Side-chain substitutions in a minibinder against a DnaB-like helicase domain

The target was a DnaB-like helicase N-terminal domain-containing protein from uncultured Desulfovibrio sp.

Target sequence: MGRKKNKTTNDAVQKIAAEKTSSQHEEDAARGKALENALFNWERRVLGLVLLHPSSLFYLLETISPDDFCFVRHKILYKTMQELYDAGESIDLVTLAERLRSDGNFEKAGGPIYLGELVPCLEDKSKKRKKS

Starting binder: MDREYNRALLRIFKRLAFLFDVLVRILREDGEDDPEIRRYLKELIRETADAIIEIGKLLPPEASGKDAEKLKKEFERFRRKIEEFLRRR

All structures and binding effects described here were computed, and none is an experimental finding.

The first candidate, I12L/R25K/A51I, made the binder bind the target better in the model. In binder helix 1, L12 reached target L39, where isoleucine had made no steady contact, while K25 stayed against target Y59 without the arginine's salt bridge to E62. In helix 2, replacing a small alanine let I51 meet target A38, L39 and W42. Added nonpolar burial plausibly helped, though no substitution was tested alone. This candidate became the current lead.

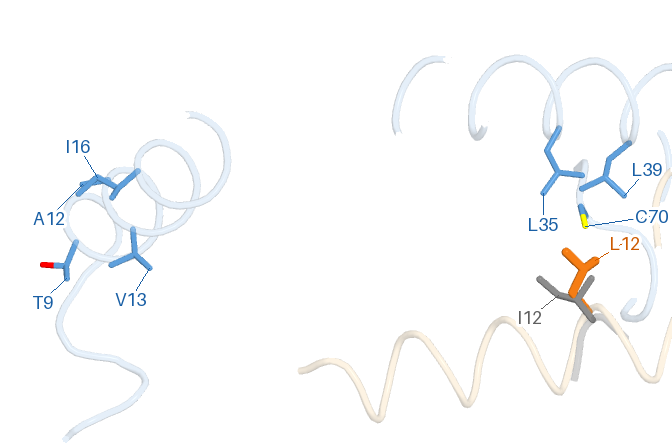
I12L, with the old side chain in gray, the new one in orange and target residues, including L35 and L39, in blue. These views use one predicted model apiece and draw its polar contacts as dashes; the text counts only contacts that most of the models share.

Relative to the current lead, I26Q/E29Y seemed to leave predicted complex formation unaffected. Binder I26 had rested against target S56 and Y59, and glutamine hydrogen-bonded to the backbone of S56, Y59 and L60. Binder position 29 moved from target Y59 to F58, while D30 lost its hydrogen bonds to target H53 and S55. Gains and losses may have canceled, and the lead stayed.

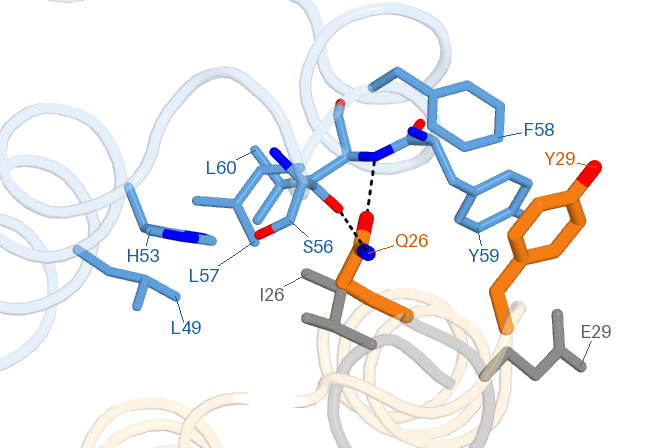
I26Q/E29Y beside target S56, F58, Y59 and L60.

The K25R/E32A variant was expected to bind on par with the current lead. Arginine lay against target Y59 just as lysine had. In the binder's loop, alanine gave up the contact E32 had made with target H53, which suggested that this contact mattered little. Neither substitution was kept.

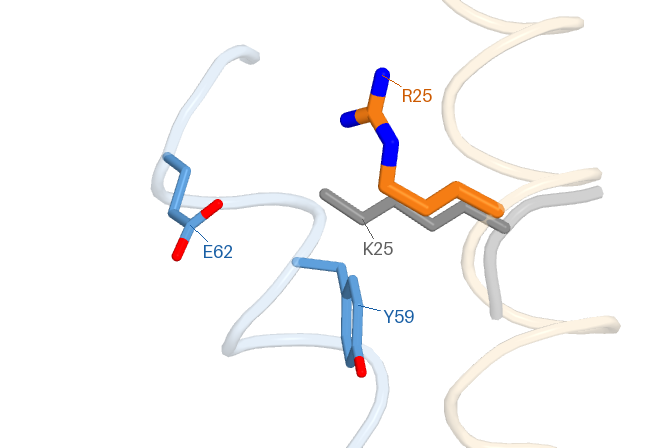
K25R near target Y59 and E62.

Following L12M/E29L, the modelled binder bound as strongly as before. Methionine took over leucine's contact with target L39, a like-for-like nonpolar exchange. Binder L29 touched target Y59 as glutamate had, so the negative charge there appeared unnecessary. The lead was unchanged.

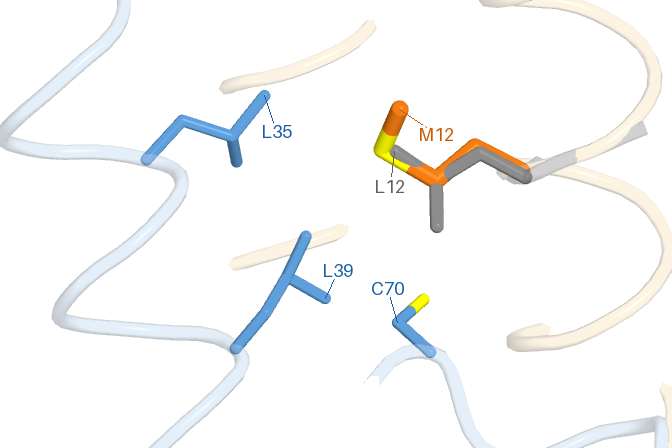
L12M near target L35 and L39.

As a variant of the current lead, E32A/R39N/Y40F was computed to be an equally effective binder. Binder position 32 again let go of target H53, and position 39 had no steady contact before or after. Lacking tyrosine's hydroxyl, F40 lost the hydrogen bond to the target R45 backbone and the contact with G48, but its ring still met R45, L49, L52 and P120. That hydrogen bond seemed dispensable, and the lead stood.

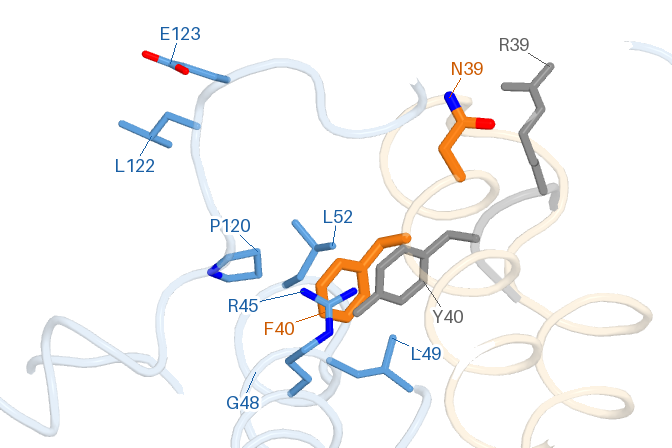
Y40F and R39N, with target R45, L49, L52 and P120.

V22I/L41D/E47W made the binder bind far worse in the prediction and was discarded. The pose shifted, and of the valine's target partners Y59, L60 and T63, binder I22 kept only L60. Binder L41 had lain against target L49, whereas aspartate only grazed L49 and H53. Binder W47 met target N41 and R45 without the former salt bridge. A carboxylate is costly to bury beside leucine, making L41D a reasonable suspect, though it was not isolated.

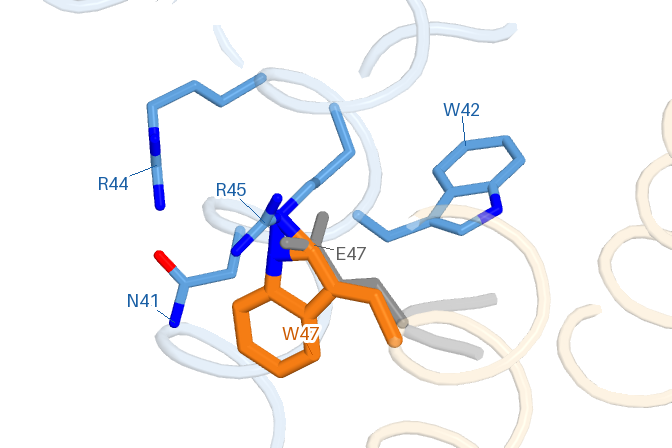
E47W near target N41, W42 and R45.

Compared with the current lead, E29K/L44Y appeared to strongly disfavor complex formation in the model. Binder K29 all but lost target Y59. In helix 2, Y44 kept the leucine's contacts with target R45, V46 and L49 and added hydrogen bonds to the backbone of W42 and V46, while binder Y40 lost target G48. The contacts did not clearly explain so large a drop, although a bulky polar ring may have fitted poorly in a leucine's place. The pair was rejected.

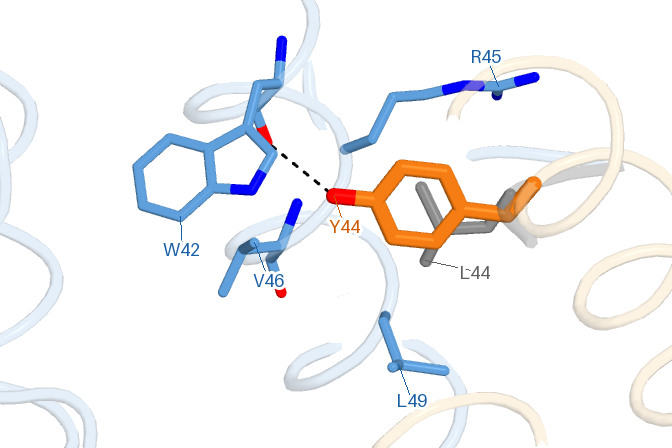
L44Y among target W42, R45, V46 and L49.

The L19S/D33M variant was predicted to show stronger binding than the current lead. In helix 1, binder L19 had touched target W42, V46 and I64, and the smaller serine retained only W42. In the loop, M33 reached target H53, which aspartate had not steadily contacted, and binder I26 gained target L60. Methionine can lie well against a histidine ring, and serine may have eased crowding, but their contributions could not be separated. Both were carried forward in the new lead.

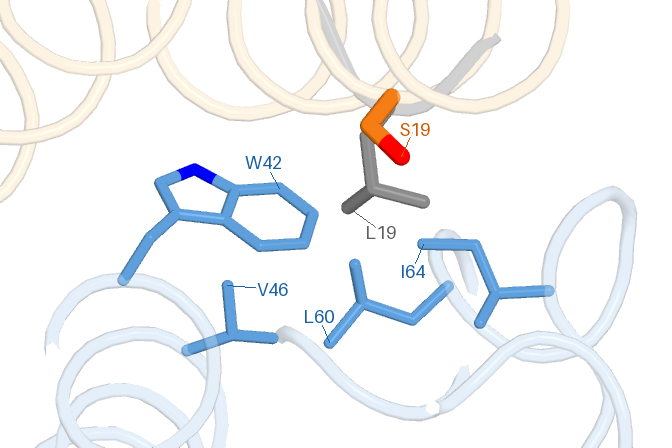
L19S near target W42, V46 and I64.

After I26M/R80K, the binder was expected to bind as strongly as before. The flexible M26 kept the isoleucine's contacts with target S56, Y59 and L60 and extended to L49, while binder D30 lost its hydrogen bond to target S55. Position 80, in binder helix 3, had no steady target contact either way. The longer reach brought no evident benefit, and the lead remained.

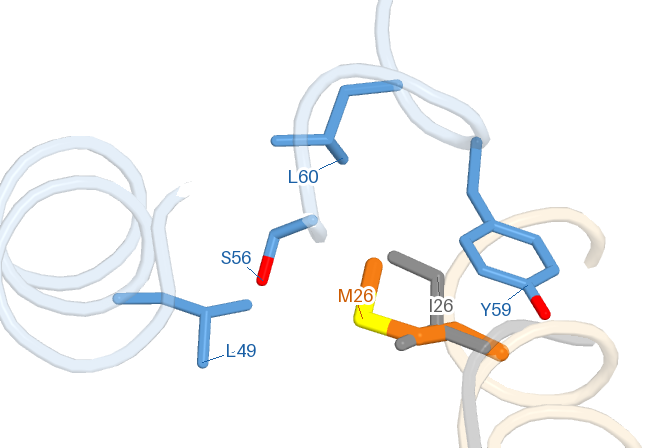
I26M among target L49, S56, Y59 and L60.

L23I/L44W/I51K was, by prediction, a far weaker binder than the current lead and was dropped. Binder position 23 lost its faint contact with target L49 and L60. Binder W44 still met target R45, V46 and L49, but K51 abandoned A38 and W42, and the pose shifted. A second large ring at position 44 may have caused crowding, and a charged lysine probably suited the nonpolar site of I51 poorly.

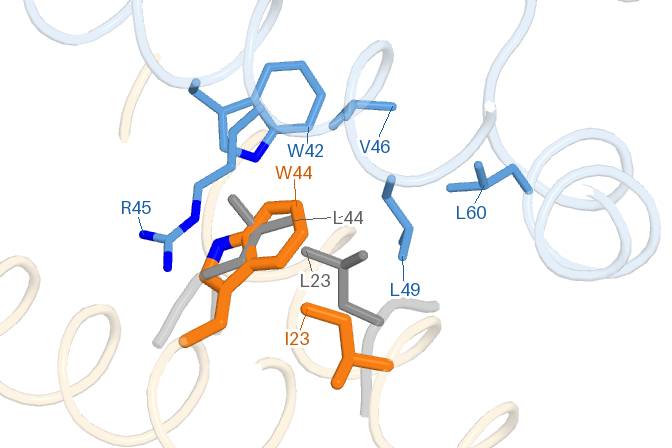
L44W and L23I, with target R45, V46, L49 and L60.

In the model, K25N/I51F/I55T made the binder bind worse. Binder K25, which in this lead formed a salt bridge with target E62, became a short, neutral asparagine that scarcely reached Y59. Binder F51 added target L35 and L39 to A38 and W42, but binder L12 lost L39, and T55 lost the isoleucine's marginal contact with L35. The phenyl ring may have displaced a neighbor, or the missing salt bridge may have mattered. The lead was retained.

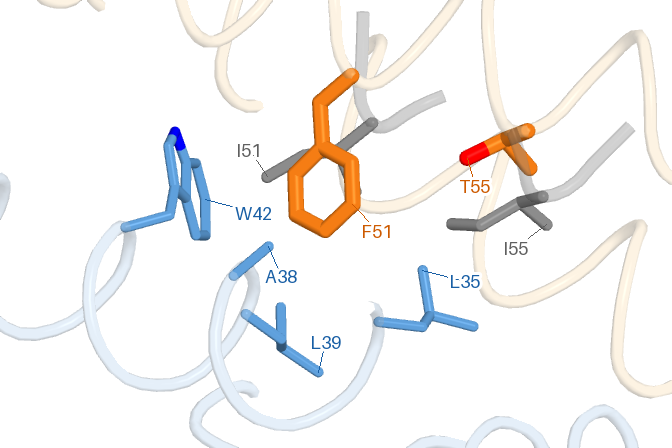
I51F and I55T near target L35, A38, L39 and W42.

Against the current lead, I26M/E47Q seemed to leave computed complex formation unchanged. Binder M26 again extended to target L49. Binder Q47 stayed against target W42 and R45, replacing the salt bridge to R45 with a hydrogen bond. A neutral polar side chain apparently served as well as an acid, and neither substitution was adopted.

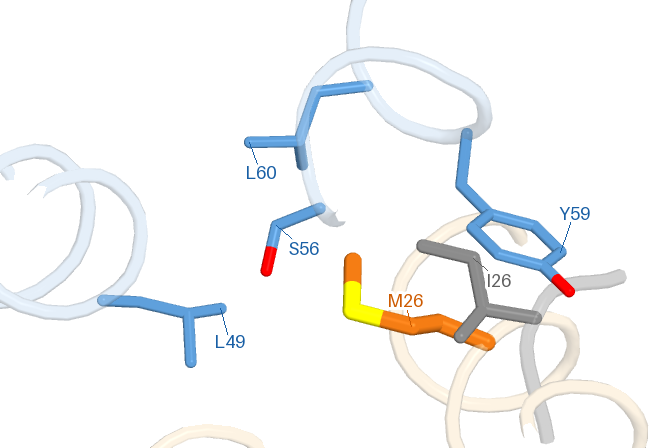
I26M with target L49, S56, Y59 and L60.

The F18N/E29V/Y40Q variant was expected to match the current lead in binding. Binder N18 and V29 kept their predecessors' contacts with target T63 and Y59, respectively. Binder Y40 had spanned target R45, L49, L52, P120 and L122, yet glutamine only brushed L52 and P120 and lost the backbone hydrogen bond. The contacts did not explain why so much could be given up without penalty. The lead stayed.

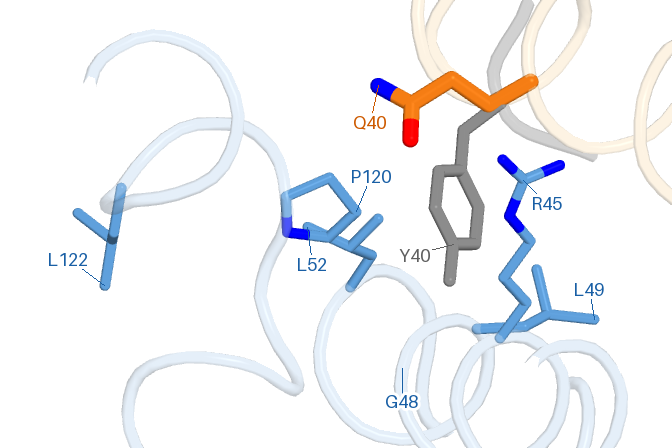
Y40Q near target R45, L49, L52, P120 and L122.

With I37V/E47R, the modelled binder held the target as strongly as before. The smaller V37 preserved the isoleucine's contacts with target L52 and H53. Binder R47 replaced the salt bridge with a like charge close to target R45. That even this reversal was tolerated suggested the ion pair contributed little, perhaps because water screened it. The lead was kept.

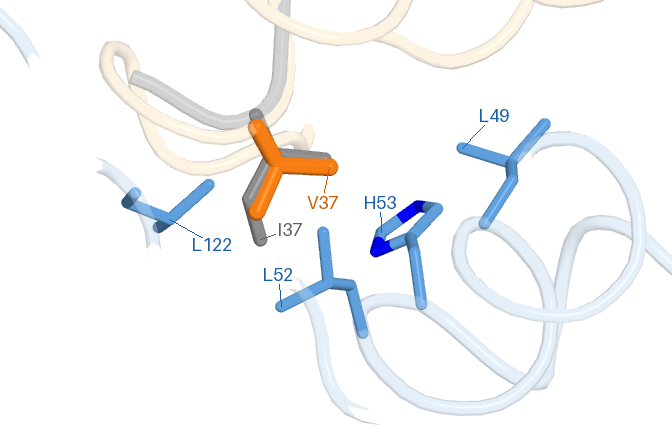
I37V near target L52 and H53.

E36I/T48I was predicted to be as effective a binder as the current lead. In helix 2, I36 touched target L122 as glutamate had, and I48 stayed against target W42 without the threonine's hydrogen bond. Binder L16 moved from target W42 to L39, while S19 lost W42 and L12 lost L39. The added nonpolar surface seemed only to redistribute contacts, and it was not carried forward.

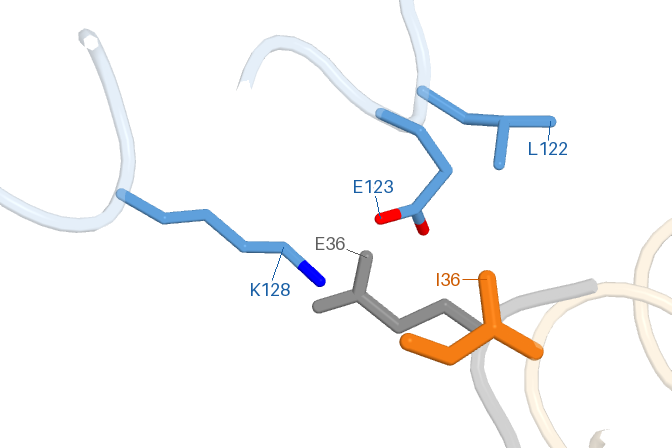
E36I near target L122, E123 and K128.

L41W/L58W made the binder bind far worse, according to the model. Binder L41 had only skimmed target L49 in this lead, whereas tryptophan pressed against L49 and S56. Binder W58 added target G32 to the leucine's contact with R31. These gains did not account for the outcome, though the large rings may have strained the fit or the binder's own fold. The pair was discarded.

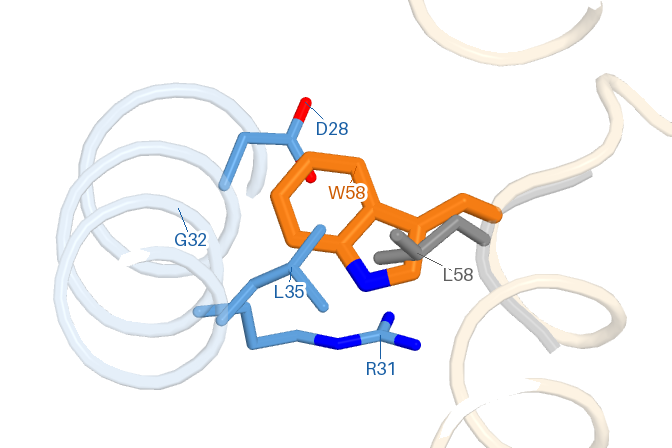
L58W near target R31 and G32.

Relative to the current lead, L23K/I26R seemed to greatly disfavor predicted complex formation. Binder K23 made only glancing contacts with target L60, T63 and I64. Binder R26 kept target Y59 and formed a salt bridge with E62, but left S56 and L60. The pose shifted, and binder V22 lost target Y59 and L60. Placing charges in this largely nonpolar patch probably cost more than the salt bridge repaid, and the candidate was rejected.

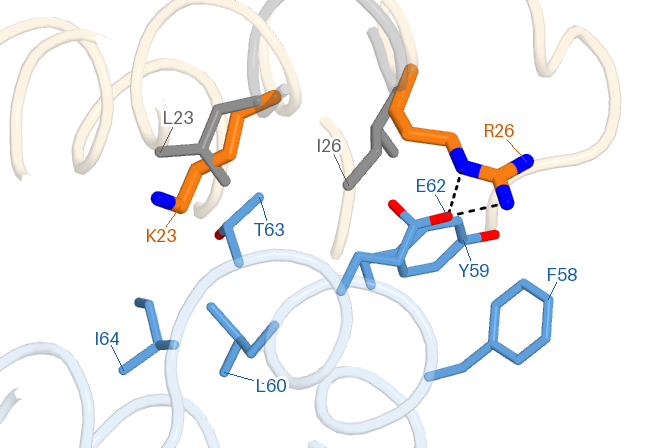
I26R and L23K near target Y59, L60, E62 and T63, with the old binder laid onto the new pose.

The best design overall therefore carried I12L/L19S/R25K/D33M/A51I. It was predicted to bind far better than the starting binder, with a confidently modelled interface.

Final binder: MDREYNRALLRLFKRLAFSFDVLVKILREDGEMDPEIRRYLKELIRETADIIIEIGKLLPPEASGKDAEKLKKEFERFRRKIEEFLRRR

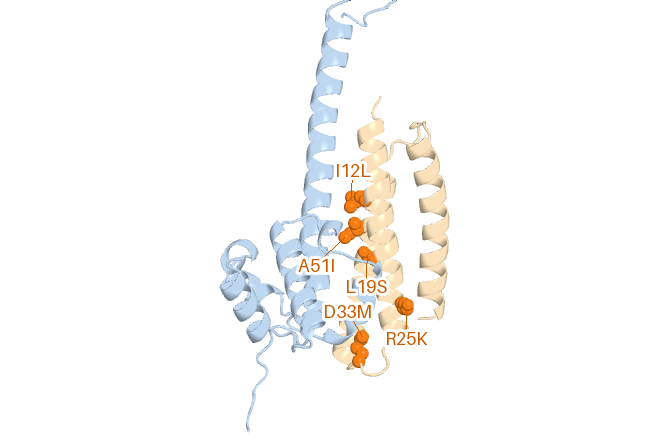
The whole final complex, with the target in pale blue, the binder in pale orange and side chains that differ from the start as orange spheres.

Taken together, the predictions favored moderately sized nonpolar side chains along the target's helices. Binder L12, L16 and I51 covered the patch formed by target A38, L39 and W42, with a small serine accommodated at position 19. Binder L44 sat against target R45, V46 and L49, V22 and I26 against Y59 and L60, and M33 and I37 around H53. Lysine or arginine suited binder position 25, beside target Y59 and E62. There was more freedom at binder positions 18, 32, 36, 40, 47 and 48, where losing a contact, hydrogen bond or salt bridge often made no predicted difference.

The predictions disfavored candidates with large aromatic rings at binder positions 41, 44, 51 or 58, or with charges at 23, 26, 41 or 51, and both candidates that replaced L23 fared badly. Because these substitutions always came in combination, each warning remained an inference. Overall, the models favored a snug nonpolar fit over extra bulk or additional polar bonds.